Nanobody variants against DndE

The target is the bacterial DNA sulfur modification protein DndE: MSIEHIKLSQKERENLIRLKRLTGIKNWNTLCRWAFCISLANPDKPRRSKIVSDSSLEMTWKVFGGKHHEIYTALLIHRCRQDGIELNDEKMMEQFRYHLKRGIDTLTMDREIKSIDGLHSRALEDEAT

The starting nanobody, numbered sequentially along its chain: QVQLQESGGGLVQAGGSLRLSCTTSGRTSGIILMSWFRQAPGEEREFVGAIFVAFGITYYADSVKGRFTISRDNAKNTFYLQMNSLKTEDTAVYYCAATRLPFDLGEPESYDYWGQGTQVTVSS

The two are predicted to dock like this:
Amino acid sequence: MSIEHIKLSQKERENLIRLKRLTGIKNWNTLCRWAFCISLANPDKPRRSKIVSDSSLEMTWKVFGGKHHEIYTALLIHRCRQDGIELNDEKMMEQFRYHLKRGIDTLTMDREIKSIDGLHSRALEDEAT
Amino acid sequence: QVQLQESGGGLVQAGGSLRLSCTTSGRTSGIILMSWFRQAPGEEREFVGAIFVAFGITYYADSVKGRFTISRDNAKNTFYLQMNSLKTEDTAVYYCAATRLPFDLGEPESYDYWGQGTQVTVSS
């Protein structure tokens, strides 16, 4: 069971551009991993929404997850089991997209995001890699 | 504004067990990942294991897999490293570390907050 490709909506891309400006983080995959983990930490189930993939922003799962991409697959599977979601490729992709959207929205609405300790140093390290 | 404090280090015989604690205080909201590292004299810090706070999912270095267990107690804001079947090679200063930004799990530079370290010495 695997997700191989991710293609985002225009709205998600616009919000990620805003997050890049607010945080100084340059890499799309770093922001997406952050957003995904923020949503996983929310105990509420993500809302179902229409999945839109109309932007030029796309990446492979291996690009999204980096060296440890398999852990993000395991996290998604665990969350889906916890939420009672059927484990097949289509449902997994849907749940991933719901979490990603919720995470991006949460970060975009966070008024204290610029004051997170260590953010500037992490943005510089992200840029270098 | 997150403070980490390790405790529970000490001297133990090979084959024995030891439990380390890492107590968190301050603004802990938004911490996504908590990890243990260790450093022997003259060596670089080595990743031991991590816990993803949201679900308590753990991941371990091959050298400790099956012997070490990470757990947490949210009521006490404490993370634990249970070390069983200890070997002399496990002798090191053990550090807990935390981050809000999931960059690279096994890289010390991915962690924004560090404890002071606690010495673990395993005698033969």
């Amino acid at each position: 069971m695997s997700i191989e490709h991710i293609k985002l909506s225009q709205k998600e891309r616009e919000n990620l551009i805003r997050l890049k400006r607010l945080t100084g983080i340059k890499n799309w995959n770093t922001l997406c991993r952050w957003a995904f983990c923020i949503s996983l930490a929310n105990p509420d189930k993500p809302r179902r929404s229409k999945i839109v993939s109309d932007s030029s922003l796309e990446m492979t799962w291996k690009v999204f997850g980096g060296k440890h991409h398999e852990i993000y697959t395991a996290l998604l599977i665990h969350r889906c089991r916890q939420d009672g979601i059927e484990l097949n490729d289509e449902k997994m992709m849907e749940q991933f997209r719901y979490h990603l959207k919720r995470g991006i929205d949460t970060l975009t609405m966070d008024r204290e995001i610029k004051s997170i300790d260590g953010l500037h140093s992490r943005a510089l390290e992200d840029e270098a890699t | 504004q997150v403070q980490l404090q390790e405790s529970g280090g000490g001297l133990v015989q090979a084959g024995g067990s030891l439990r380390l604690s890492c107590t968190t205080s301050g603004r802990t909201s938004g911490i996504i990942l908590m990890s243990w590292f260790r450093q022997a004299p003259g060596e670089e810090r080595e990743f031991v294991g991590a816990i993803f706070v949201a679900f308590g999912i753990t991941y371990y270095a091959d050298s400790v897999k099956g012997r070490f267990t990470i757990s947490r107690d949210n009521a006490k804001n404490t993370f634990y490293l249970q070390m069983n079947s200890l070997k002399t090679e496990d002798t090191a200063v053990y550090y807990c570390a935390a981050t809000r930004l999931p960059f690279d799990l096994g890289e010390p530079e991915s962690y924004d907050y560090w404890g002071q370290g606690t010495q673990v010495t395993v005698s033969s």

All structures and binding effects here are computed predictions, with no experimental measurements behind them.

The first mutant pairs I32M in CDR1 with L101R in CDR3. The binder's Ile32 rests on target Cys37, while its Leu101 lies against target Trp34 and makes a backbone hydrogen bond to Arg122. Predicted affinity is much higher, and this becomes the reference, the best design so far and the base for further swaps. Met32 reaches both Cys37 and Ile38 on the target, whereas Arg101 only grazes Trp34. The pose also shifts, adding CDR3 contacts that include a salt bridge from binder Asp104 to target Arg33. Methionine's flexible reach may suit this nonpolar patch, but neither swap can be credited alone.

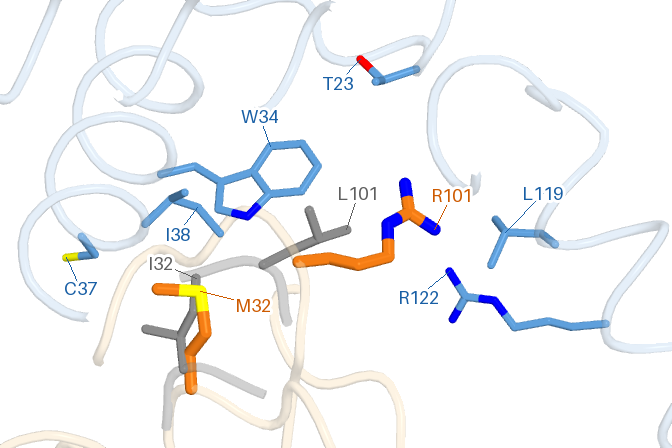
I32M and L101R near target Trp34, Cys37, Ile38 and Arg122, with old side chains in gray, new ones in orange and target residues in blue. Only one of the repeated predictions is pictured each time, with dashes for its possible hydrogen bonds; a bond that most other predictions lack is treated as absent in the text.

Next come M32V and Y113E. Met32 touches target Cys37 and Ile38, and Tyr113 in CDR3 has no lasting contact with DndE. The pair is expected to reduce affinity sharply. Neither new residue keeps a hold on the target. Valine may be too short to reach the patch, though glutamate could also disturb the nanobody itself.

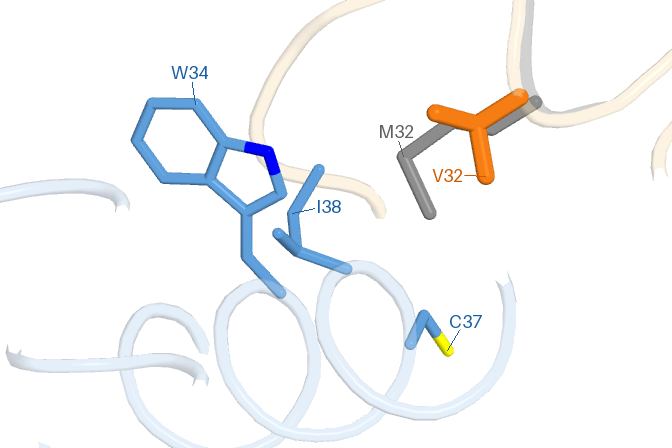
M32V beside target Trp34, Cys37 and Ile38.

A54R replaces a small CDR2 residue that sits against Ala41 in a target helix. This mutant comes out behind in the prediction. Arg54 hardly meets Ala41, and the nanobody shifts, reshuffling the contacts of its Pro102 and Phe103. A long, charged side chain is probably a poor match for this nonpolar spot.

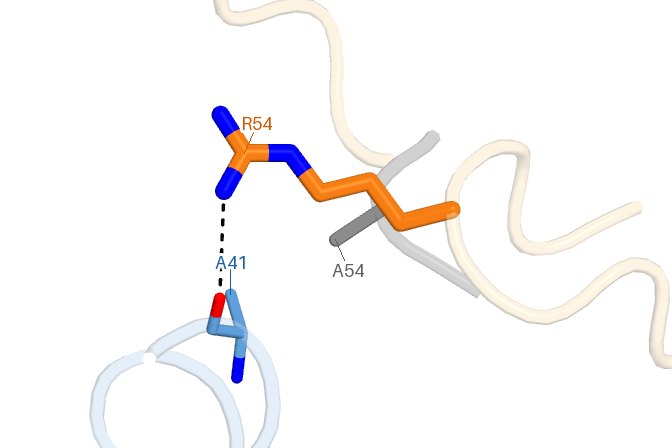
A54R next to target Ala41.

F103L changes a CDR3 phenylalanine that leans on target Cys37. The swap is predicted to strengthen binding and is kept in the new reference. Leu103 nestles among target Ile25, Thr30 and Trp34, with a backbone hydrogen bond to Arg33. Nearby, binder Arg101 settles onto Trp34, and binder Pro102 moves from Ile25 to Cys37. Leucine is still hydrophobic but smaller than the rigid ring, which may let the loop seat more closely.

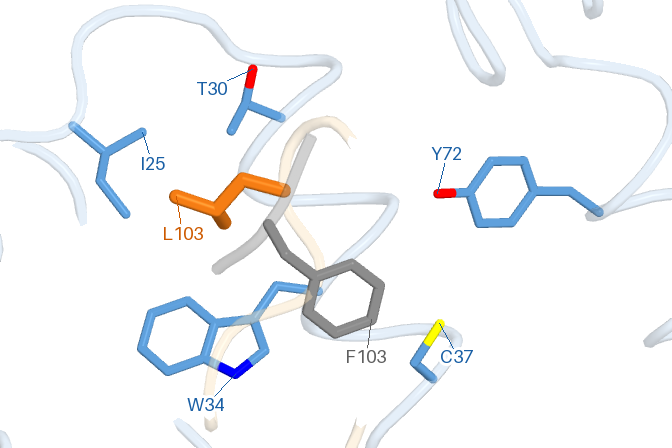
F103L among target Ile25, Thr30, Trp34, Cys37 and Tyr72.

L103D puts a negative charge where that leucine meets target Ile25, Thr30 and Trp34. Predicted affinity is far lower. Asp103 does find partners on the target: a salt bridge with Arg33, a hydrogen bond to Thr30 and a backbone hydrogen bond to Tyr72. It gives up Ile25 and Trp34, however. The new polar bonds probably cannot repay the lost nonpolar packing and the cost of pulling a carboxylate out of water.

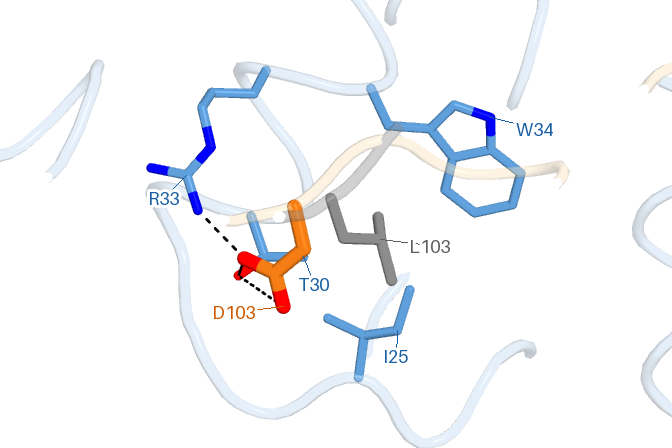
L103D with target Ile25, Thr30, Arg33 and Trp34.

R101F exchanges the arginine lying on target Trp34 for an aromatic residue. This is expected to hurt a great deal. Phe101 still contacts Trp34 and adds target Ile116, so the contacts do not explain the drop. Touching more of the target is no guarantee of a better prediction.

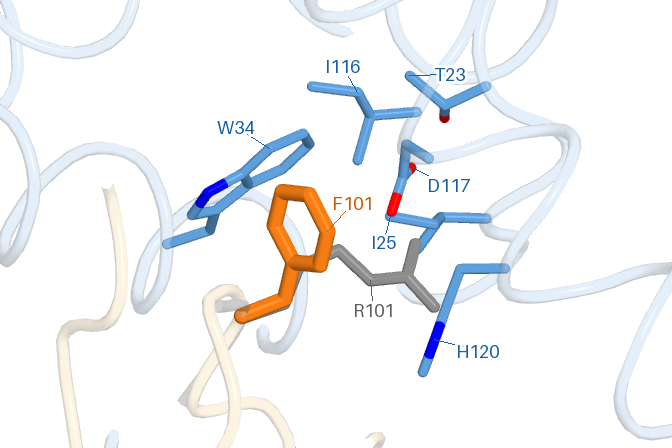
R101F near target Ile25, Trp34, Ile116 and His120.

G106L adds a side chain to a CDR3 glycine that only brushes His68, in a target loop. The mutant comes out far behind in the prediction. Leu106 presses against His68, while over in CDR2 the binder's Phe55 loses target Leu75. Glycine can adopt backbone angles that are costly for other residues, and CDR3 may need that freedom here.

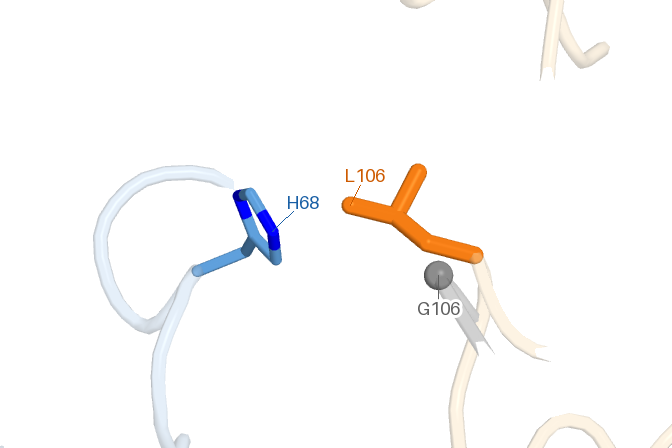
G106L beside target His68.

G106N tries a smaller, polar side chain in place of the same glycine at the edge of target His68. It is predicted to weaken binding greatly. Asn106 also makes contact with His68, and binder Phe55 trades target Ala41 for His78. With a greasy and a polar residue faring alike, the likely problem is having a side chain here at all.

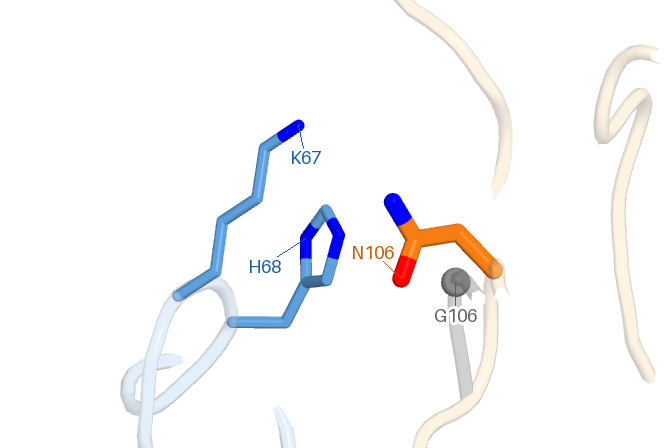
G106N beside target Lys67 and His68.

D104Q and L105N alter neighbors in CDR3: Asp104 forms the salt bridge with target Arg33, and Leu105 rests on target His68. Together they are expected to reduce affinity severely. The modelling finds no reliable placement for this mutant, so its contacts cannot be read. Losing the charge pair, the nonpolar contact or both could be responsible.

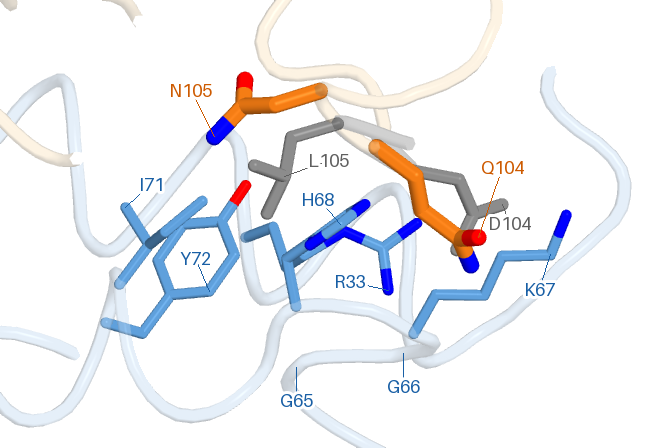
D104Q and L105N with target Arg33, His68, Ile71 and Tyr72.

I57K introduces a positive charge in CDR2, where isoleucine lies across Leu75 and His78 of a target helix. Predicted affinity is much lower. Lys57 reaches the same residues, but its neighbors suffer: binder Phe52 loses target Ile71, and binder Tyr59 loses both its packing and its hydrogen bond with target His68. Accommodating a charge on this largely nonpolar surface may unsettle the surrounding loop.

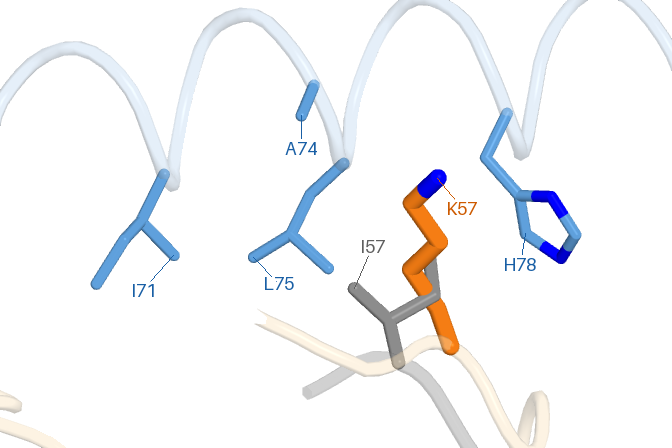
I57K against target Ile71, Ala74, Leu75 and His78.

F52R replaces the CDR2 ring that spans target Cys37, Ile71 and Leu75. The swap is expected to hurt badly, and no dependable pose emerges. The phenylalanine probably fills a hydrophobic hollow, where none of those side chains could offset arginine's charge.

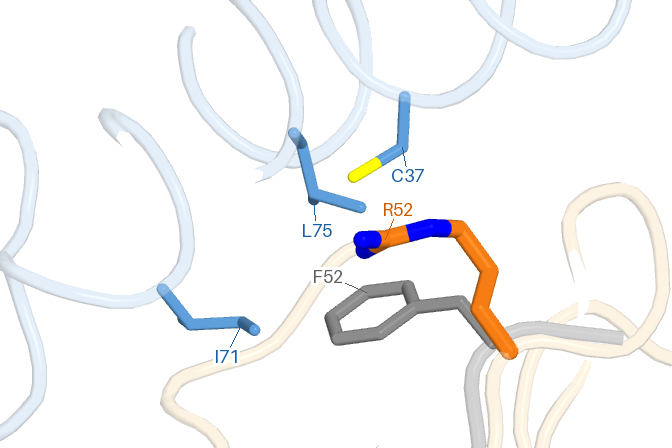
F52R laid onto the reference pose, with target Cys37, Ile71 and Leu75.

R27N removes a CDR1 arginine that lies against target Glu127 and forms a salt bridge with it. Predicted affinity is essentially unchanged, and the reference keeps its arginine. Asn27 has no persistent partner on the target. The bridge seems to be worth little, perhaps because it sits near the end of the target chain, where mobility and water can dilute a charge pair's effect.

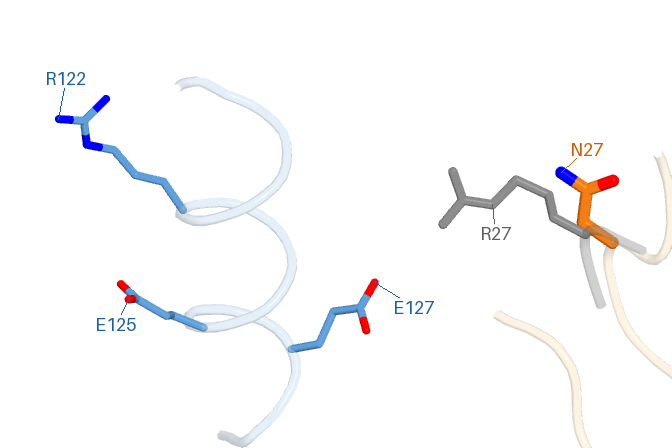
R27N near target Arg122, Glu125 and Glu127.

A54V and R101T bring in two branched side chains, replacing the alanine on target Ala41 and the arginine on target Trp34. In the prediction, this mutant comes out a long way behind. Val54 and Thr101 keep those same partners, so the contacts offer no clear cause. The earlier R101F result makes the loss of arginine a suspect, but valine's share is unknown.

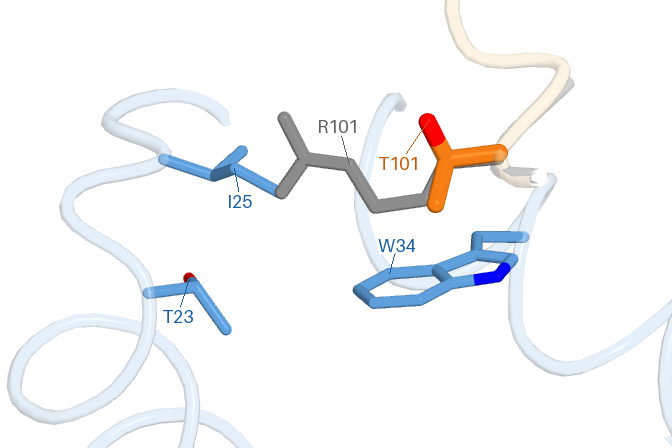
R101T near target Thr23, Ile25 and Trp34.

A54F places a large ring where the binder's alanine touches only target Ala41. It is expected to enhance affinity greatly, and the mutant becomes the reference. Phe54 covers target Cys37 and Leu40 as well as Ala41, while binder Phe55 leaves Ala41 and picks up target His78 and Arg79. Alanine apparently left nonpolar surface unused. Since arginine is also large and is predicted to hurt here, the gain probably depends on the bulk being hydrophobic.

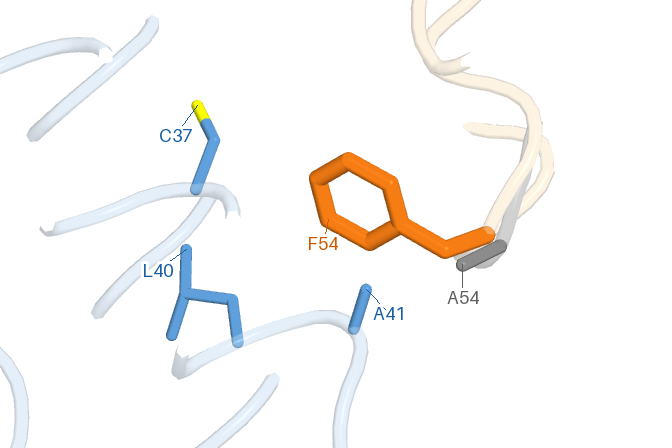
A54F against target Cys37, Leu40 and Ala41.

I57S and L103N make two nonpolar positions polar. Ile57 sits on target Leu75 and His78, and Leu103 on target Ile25, Thr30 and Trp34, with its backbone bond to Arg33. The pair is predicted to weaken binding substantially, and the pose is too uncertain to interpret. The effects cannot be separated, but the result agrees with I57K and L103D, which suggest that both sites prefer hydrophobic side chains.

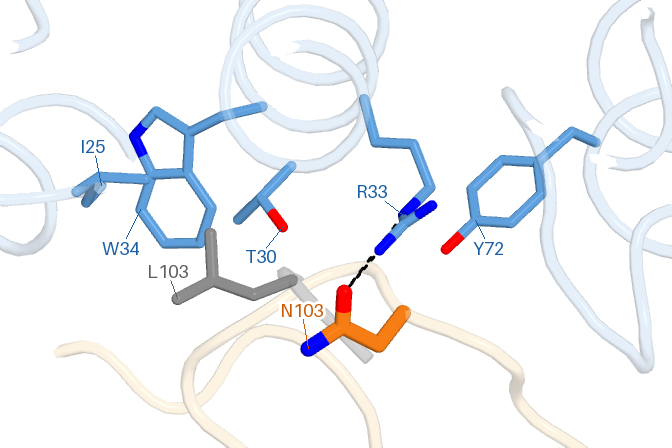
L103N with target Ile25, Thr30, Arg33, Trp34 and Tyr72.

F55P and T58Q both fall in CDR2. Phe55 contacts target Leu40, Leu75, His78 and Arg79, while Thr58 just skims target Ile71. Predicted affinity is far lower than for the reference. Pro55 retains only Leu75 and His78, Gln58 stays marginal, and binder Phe54 loses target Cys37. The missing ring and proline's constrained backbone are plausible causes, although T58Q may contribute.

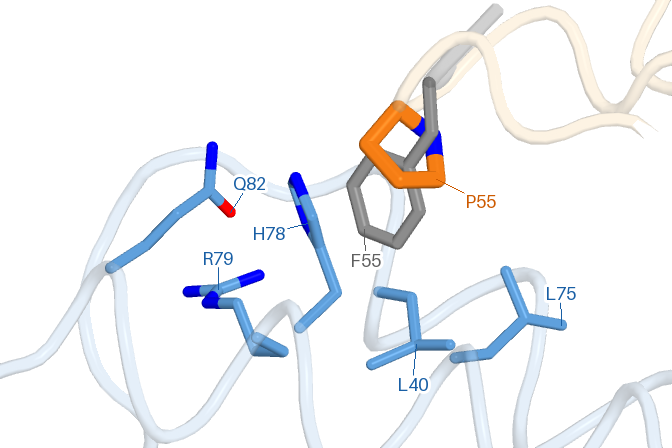
F55P among target Leu40, Leu75, His78, Arg79 and Gln82.

G106Q and Y113W change the glycine at the fringe of target His68 and the tyrosine that has no stable target contact. The combination is expected to reduce affinity. Gln106 now leans on His68, binder Leu105 loses its own contact with that histidine, and Trp113 finds no steady partner. Glutamine may be displacing its neighbor, in keeping with a preference for glycine, but an effect of the tryptophan cannot be excluded.

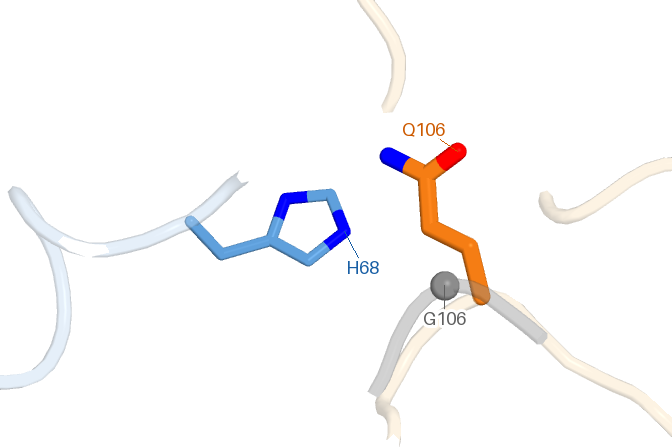
G106Q beside target His68.

R101L and P102S replace the CDR3 arginine on target Trp34 and the proline on target Cys37. This mutant comes out far behind in the prediction, without a trustworthy pose. Serine lacks proline's rigidity and nonpolar ring, which may loosen the loop. Leucine was at position 101 in the starting design, and its part in this result cannot be isolated.

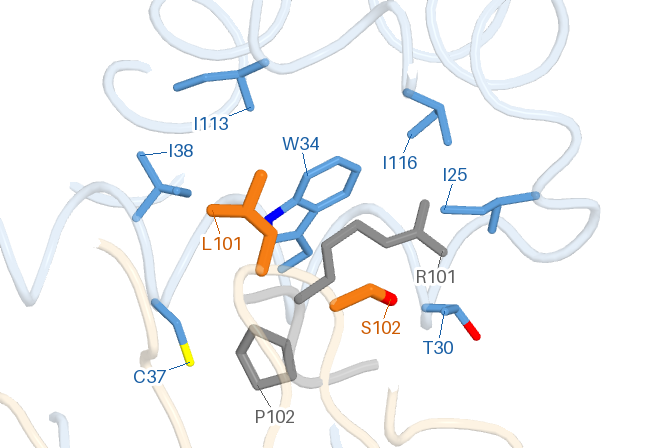
R101L and P102S laid onto the reference pose, with target Ile25, Trp34, Cys37 and Ile116.

The best design overall carries I32M, A54F, L101R and F103L. Its predicted affinity is much higher than that of the starting nanobody, and its interface is modelled with confidence.

Its sequence is: QVQLQESGGGLVQAGGSLRLSCTTSGRTSGIMLMSWFRQAPGEEREFVGAIFVFFGITYYADSVKGRFTISRDNAKNTFYLQMNSLKTEDTAVYYCAATRRPLDLGEPESYDYWGQGTQVTVSS

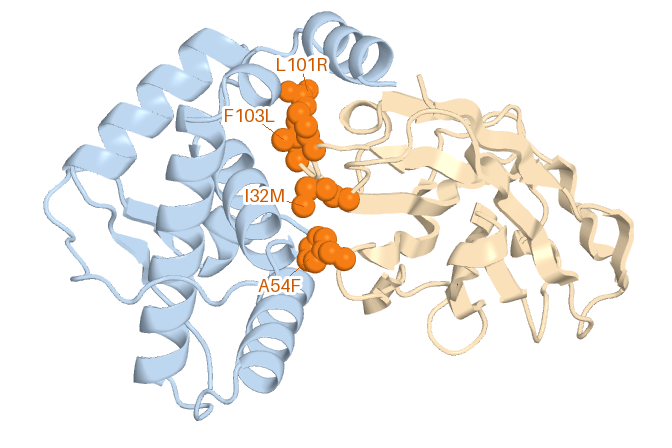
The whole final complex, with DndE in pale blue, the nanobody in pale orange and the side chains changed by I32M, A54F, L101R and F103L as orange spheres.

Against DndE, the predictions favor broad hydrophobic cover of the helical surface from Trp34 to Ala41 and from Ile71 to Arg79. The binder's CDR2 supplies much of it, with aromatic rings at Phe52, Phe54 and Phe55 and an aliphatic side chain at Ile57. Binder Met32 extends the cover over target Cys37 and Ile38, though it is never varied alone. Binder Tyr59, left unchanged throughout, adds hydrogen bonds to target His68 and Glu70.

In CDR3, the predictions favor a particular fit: leucine over phenylalanine or aspartate at 103, arginine over phenylalanine at 101 against target Trp34, and glycine at 106. The binder's Pro102, its Asp104 paired with target Arg33, and its Leu105 on target His68 and Tyr72 also look worth keeping, though that evidence comes from double swaps. The salt bridge from binder Arg27 appears dispensable. The changes to avoid, by these predictions, are charges at binder positions 52, 54, 57 and 103 and a side chain at 106, even when the new residue makes contacts of its own.